The target is the J domain of uncharacterized J domain-containing protein C63.13 from Schizosaccharomyces pombe.

Target sequence: DYYAILNITPKASAEEIKYAYKKAALETHPDRVSPSARARATEQFQLVNEAYYVLSDNSRRAQYDRES

Starting nanobody binder, numbered sequentially along the chain: EVQLLESGGGLVQPGGSLRLSCAASGFTFKYYFMSWVRQAPGKGPEWVSGITGLRGLTYYARSVEGRFTISRDNSKNTLYLQMNSLRAEDTAVYYCAKVRIVLGNRNVLYIDHRGQGTLVTVSS

The two are predicted to dock like this:
Amino acid sequence: DYYAILNITPKASAEEIKYAYKKAALETHPDRVSPSARARATEQFQLVNEAYYVLSDNSRRAQYDRES
Amino acid sequence: EVQLLESGGGLVQPGGSLRLSCAASGFTFKYYFMSWVRQAPGKGPEWVSGITGLRGLTYYARSVEGRFTISRDNSKNTLYLQMNSLRAEDTAVYYCAKVRIVLGNRNVLYIDHRGQGTLVTVSS
């Protein structure tokens, strides 16, 4: 669930999505974690980026909402 | 090391069908956005289709929508492209691509790795 990955609700505005992405990206960025956690952080960072890719565009978001 | 191995290309008549496969290794396949990109003779690369890692959401270039279907099997680390109603303009080398999403003012899909490609020729 992309909304859960960004820690927002499906009713989130575009601005709320953008803010949530920036927060989640900083928290999961591989450069901001210990070396032992870096592989997992890289995977989580990719999921955060995918969530924003889908939710930040009106057409991709609408498609996601229909198919969920 | 990341490896992407495409197969399934060949010669087909207009209106025909082909199914391309891409075997992936060296990374955790299920976390990555994957795409097919094609390059026709004398032209630059053209993005064809993409599929998200987690939810399997699919996206298509307008030129192929309704004719091509991208899919993935995360248990087999394999990406597929079903190509139906093929036309001469679909003739190209088709590449499987591991995509990195680069986010900023414009969201851009960046090819991190691609395979060697598989040739599709659509001709009478």

Nothing here is measured; every structure and every effect on binding is a model's prediction.

## R100Y

Does the swap R100Y in the binder's CDR3 damage binding? It doesn't; predicted binding improves. The starting design has no reliable placement on the target, whereas this mutant settles with Y100 against target Q46. An aromatic face may suit that glutamine better than a flexible, charged arginine. This becomes the running best.

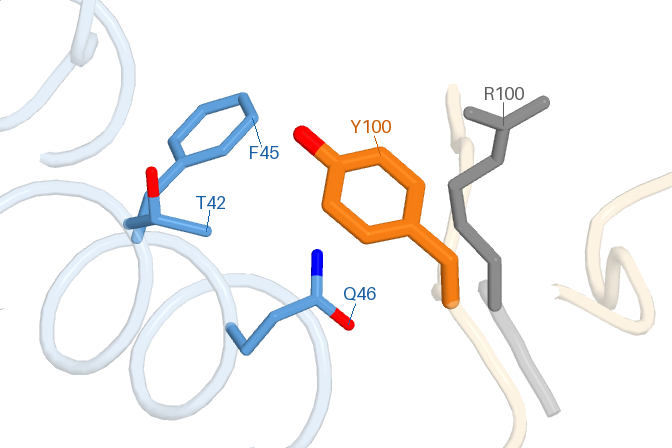
R100Y beside target T42, F45 and Q46, with the old side chain gray, the new one orange and target residues blue. Here and below, any dashes link polar atoms that lie close in one sampled model; the description keeps to bonds found in a majority of the models.

## L109A

Would L109A in CDR3 strengthen the grip? No, the modelled grip weakens. Binder L109 rests against target Y53, and with alanine the pose becomes uncertain, perhaps because a methyl group cannot reach the ring. Leucine stays.

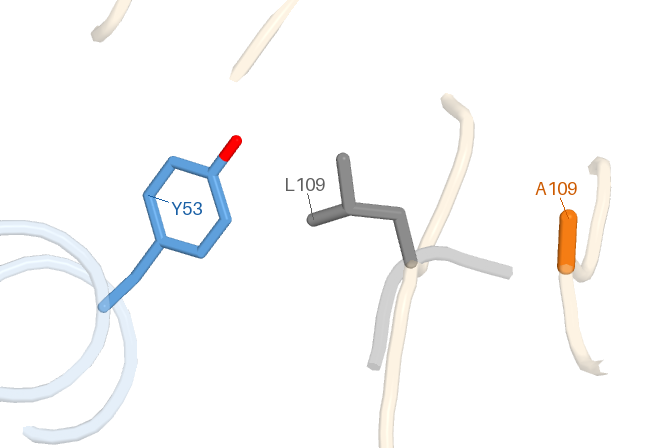
L109A laid onto the earlier design's pose, beside target Y53.

## L103H

Is binding better after L103H in CDR3, or not? Better, the model predicts. Histidine keeps leucine's contacts with target Y21, N49 and Y52, adds Y53, and hydrogen-bonds to the N49 backbone. A polar ring seems well suited to these tyrosines, and the swap is kept.

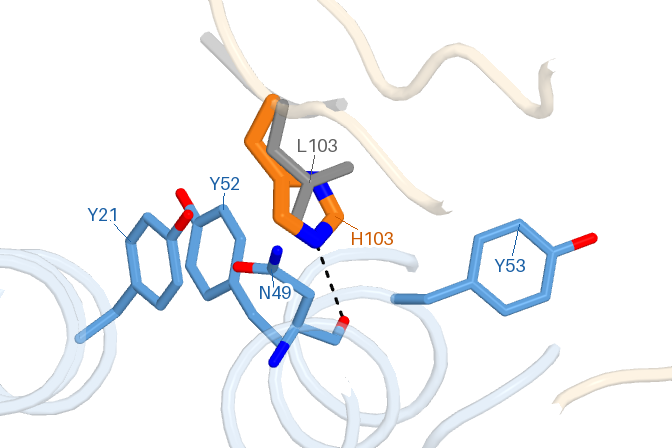
L103H with target Y21, N49, Y52 and Y53.

## Y32I

In what direction, if any, would Y32I in CDR1 move binding? Downward, by prediction. The tyrosine lies against target E43 and Q46, while isoleucine finds no lasting contact. Binder I101 also loses its backbone hydrogen bond to Q46, so the ring may help position CDR3. Y32 stays.

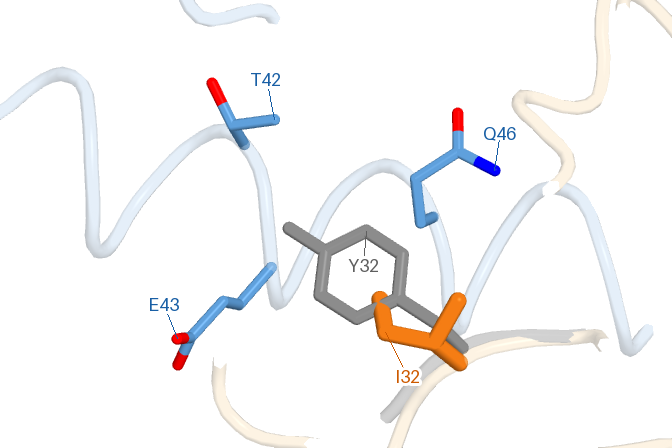
Y32I near target T42, E43 and Q46.

## L54Y

Up, down or flat: where does binding go after L54Y in CDR2? Up, in the model. Leucine's side chain meets only target Y2; tyrosine also reaches D1, I5 and L47 and hydrogen-bonds to the D1 backbone. Its own backbone still bonds to target E50. The broader contact apparently outweighs binder Y31 leaving target L47, and Y54 joins the running best.

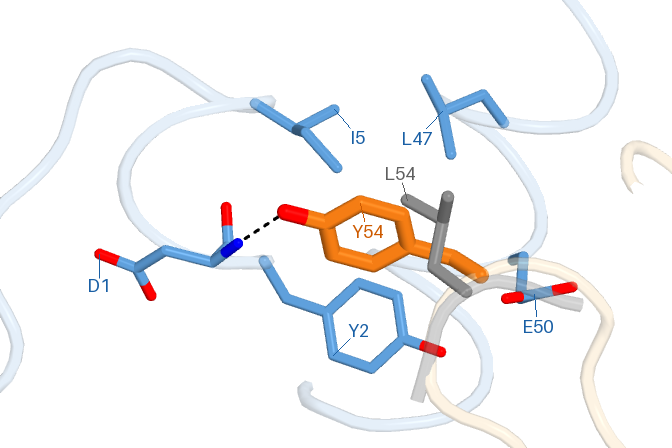
L54Y among target D1, Y2, I5, L47 and E50.

## Y54K

Does Y54K weaken or strengthen the grip? It greatly weakens the predicted grip. All the tyrosine's contacts give way to a glancing touch on target E50. A slender, charged lysine is probably a poor cover for this largely hydrophobic patch. The swap is dropped.

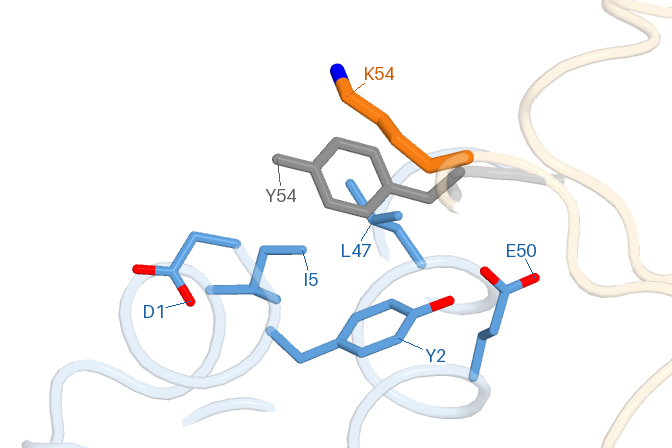
Y54K with target D1, Y2, I5, L47 and E50.

## F33L/Y54E

Does F33L/Y54E, spanning CDR1 and CDR2, harm binding? It does; computed binding suffers badly. Before, F33 meets target Y53 and Y54 covers the patch around target Y2; afterward, the binder cannot be placed reliably. Two rings vanish together, so their shares of the loss are unclear. Neither swap is kept.

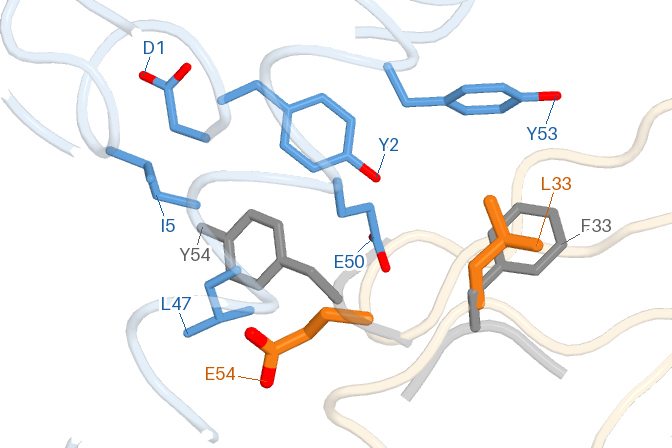
F33L/Y54E with target D1, Y2, I5, L47, E50 and Y53.

## L57V

Would L57V in CDR2 tighten the binder's hold? No, the predicted hold loosens. Leucine sits against target V54 and Y64, while the shorter valine only grazes Y2, Q63, Y64 and E67. Binder T58 gains a backbone hydrogen bond to target Q63, but binder R55 loses its hydrogen bond to Y64. Looser packing may be the cause, and the running best is unchanged.

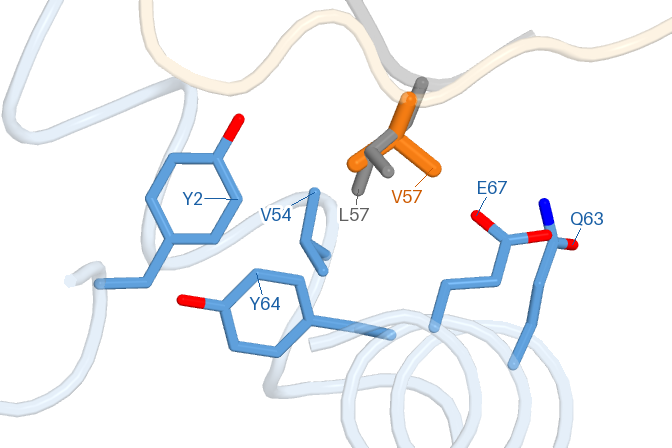
L57V near target Y2, V54, Q63, Y64 and E67.

## Y54E/L109F

Is binding better after Y54E/L109F? No, it is predicted to be far worse. F109 meets target Y53 as leucine does, but E54 holds no stable contact, although binder Y31 returns to target L47. Glutamate may be unwelcome near the acidic target D1 and E50, though it is never tried alone. Both swaps are discarded.

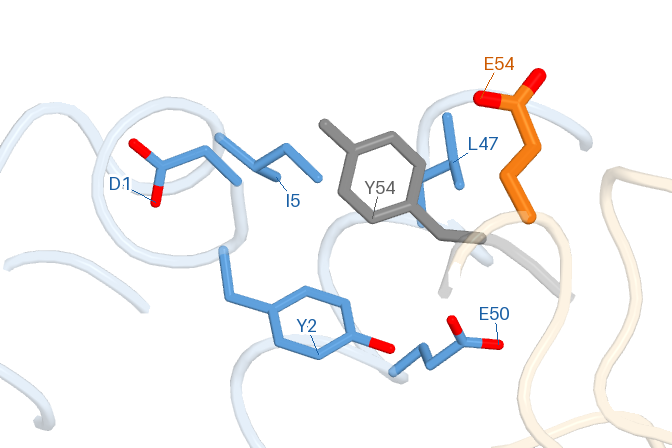
Y54E with target D1, Y2, I5, L47 and E50.

## I101P

Which way would I101P in CDR3 move binding? Sharply downward, in the model. The I101 backbone hydrogen-bonds to target Q46 and N49, and the residue nestles against N49 and E50. Proline touches target N49 and Y53 but makes neither bond, plausibly because it lacks an amide hydrogen and constrains the loop. New hydrogen bonds elsewhere fail to compensate, and I101 stays.

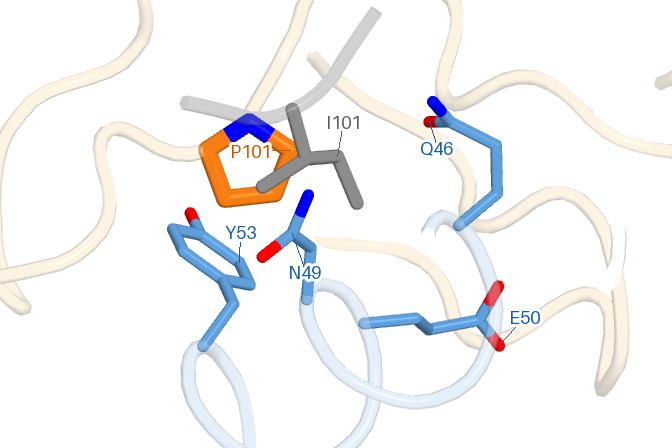
I101P beside target Q46, N49, E50 and Y53.

## G104A

Is binding up, down or flat after G104A in CDR3? Up, as computed. Neither residue has a consistent contact with the target, so contacts do not explain the gain; alanine might stiffen the loop. A104 is carried forward.

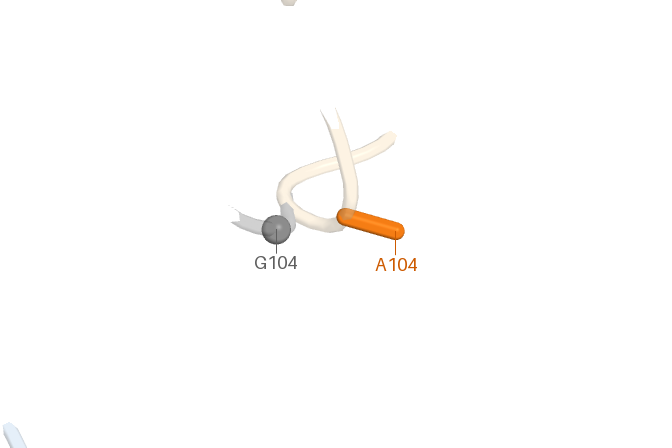
G104A, with no target residue close enough to draw.

## Y59F

Does Y59F in CDR2 weaken or strengthen the grip? It weakens it, the model suggests. Both rings lie against target Y53 and R60, and binder R55 loses touch with target Y2. These contacts leave the hydroxyl's value unexplained, but tyrosine stays.

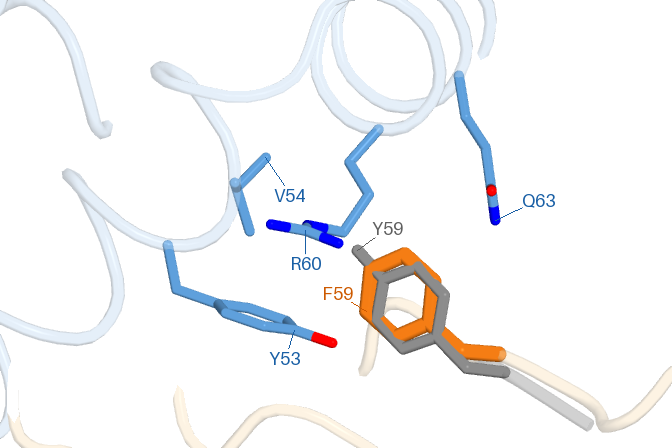
Y59F near target Y53, V54, R60 and Q63.

## L57V/V108P

Does L57V/V108P damage binding? It doesn't; modelled binding improves. V57 keeps target Y64 but gives up V54, while P108 in CDR3 reaches target Y53, where V108 has no steady partner. Binder R55 adds a backbone hydrogen bond to target Y2. Since L57V alone fares worse in an earlier design, proline may supply the gain or the two may cooperate. Both enter the running best.

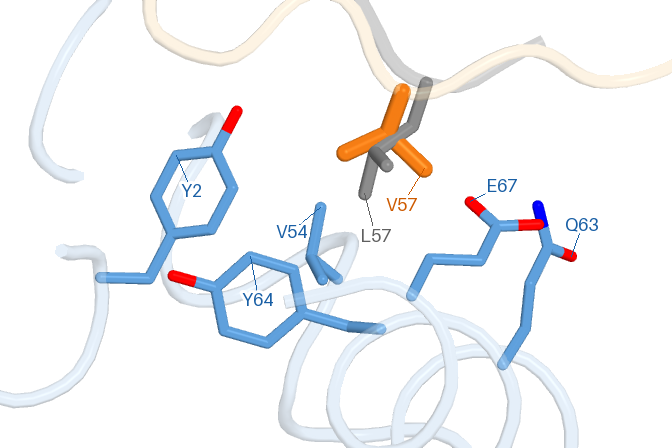
L57V with target Y2, V54, Q63, Y64 and E67.

## Y32N

Would Y32N strengthen the grip? No, a weaker grip is expected. The ring's contact with target Q46 disappears, and asparagine offers no replacement. With polar and hydrophobic substitutes both falling short, tyrosine's reach seems to matter. It is retained.

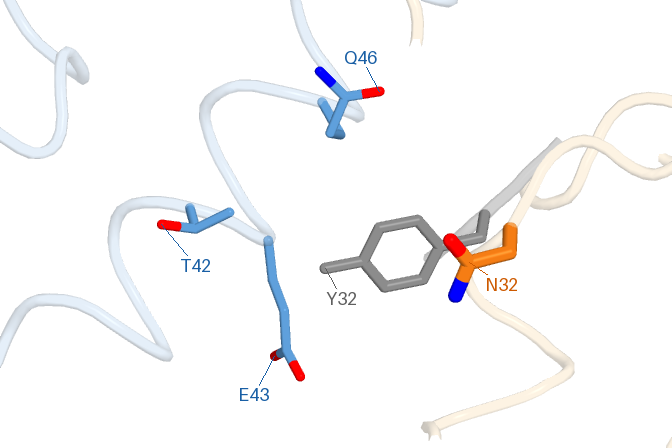
Y32N near target T42, E43 and Q46.

## V57L/I101L

Is binding better after V57L/I101L, or not? It's worse, by prediction. L57 adds target Y2 and V54, and L101 keeps both backbone bonds while adding target Y53. However, binder T52 trades its hydrogen bond from target Y2 to E50, binder R55 loses its bond to Y2, and binder Y54 stops packing against target D1. The extra packing may displace CDR2, though neither swap can be singled out. Both are dropped.

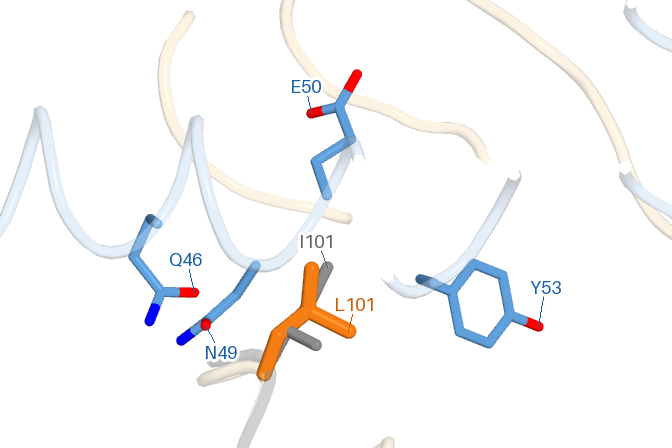
I101L beside target Q46, N49, E50 and Y53.

## I101S

In what direction would I101S move binding? Steeply downward, the model predicts. Isoleucine's hold on target Q46, N49 and E50 gives way to an uncertain pose. Serine could make the same backbone bonds, which suggests that side-chain bulk matters too. I101 remains.

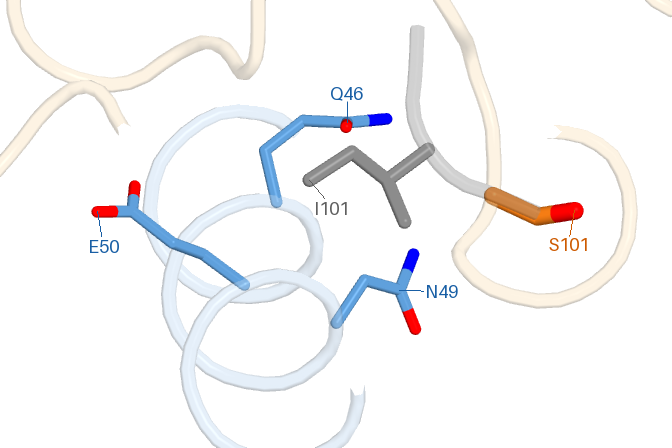
I101S with target Q46, N49 and E50.

## I101H

Up, down or flat: what follows I101H? Predicted binding is far down. Histidine merely brushes target F45 and N49, without isoleucine's backbone bonds. Despite some new contacts elsewhere, binder Y54 also loses target D1 and Y2. The ring probably fits poorly and shifts the binder, and the swap is set aside.

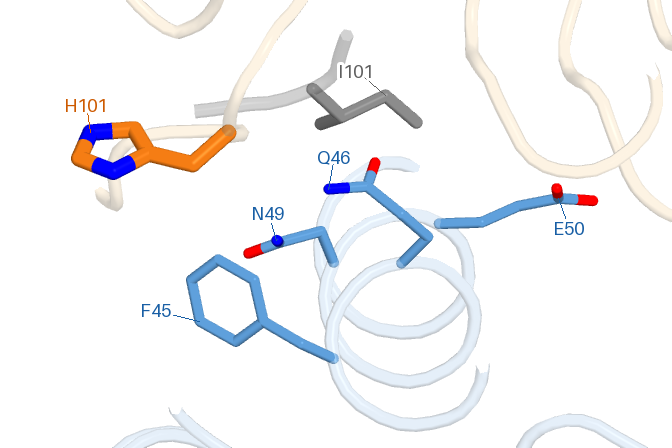
I101H with target F45, Q46, N49 and E50.

## L109V

Does L109V weaken or strengthen the grip? It weakens the computed grip severely. Valine still meets target Y53, and binder I101 gains a contact there, so the contacts do not account for the drop. Leucine's length or shape may matter, and it stays.

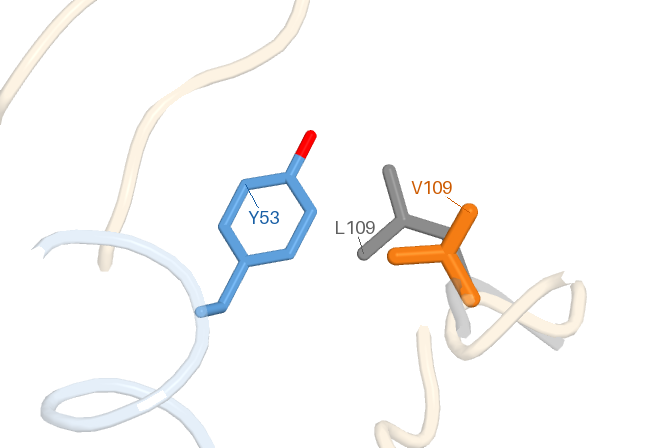
L109V beside target Y53.

## What the predictions favor

The overall best design carries L54Y/L57V/R100Y/L103H/G104A/V108P. It is predicted to bind far better than the start, with a confidently modelled interface.

Final sequence: EVQLLESGGGLVQPGGSLRLSCAASGFTFKYYFMSWVRQAPGKGPEWVSGITGYRGVTYYARSVEGRFTISRDNSKNTLYLQMNSLRAEDTAVYYCAKVYIVHANRNPLYIDHRGQGTLVTVSS

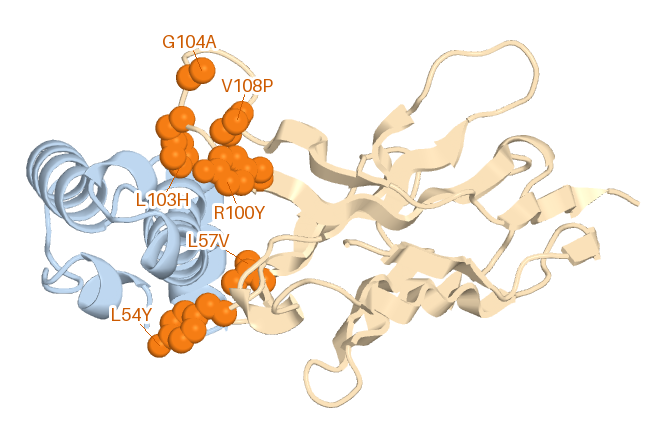
The whole final complex, with the target pale blue, the binder pale orange and side chains that differ from the start as orange spheres.

The predictions favor rings at several binder positions: Y54 over target Y2, I5 and L47, H103 among target Y21, Y52 and Y53, and Y32 and Y100 against target Q46. Y54 and H103 both pair packing with a hydrogen bond to the target's backbone. Binder 101 does best as isoleucine, with its backbone bonded to target Q46 and N49. Binder F33, Y59, P108 and L109 surround target Y53 with aromatic and nonpolar surface. Alanine is preferred to glycine at binder 104, and V57 is favored only alongside P108.

In the binder, the predictions argue against charge at 54, smaller residues at 32, removing the hydroxyl at 59, shortening L109, and proline, serine or histidine at 101.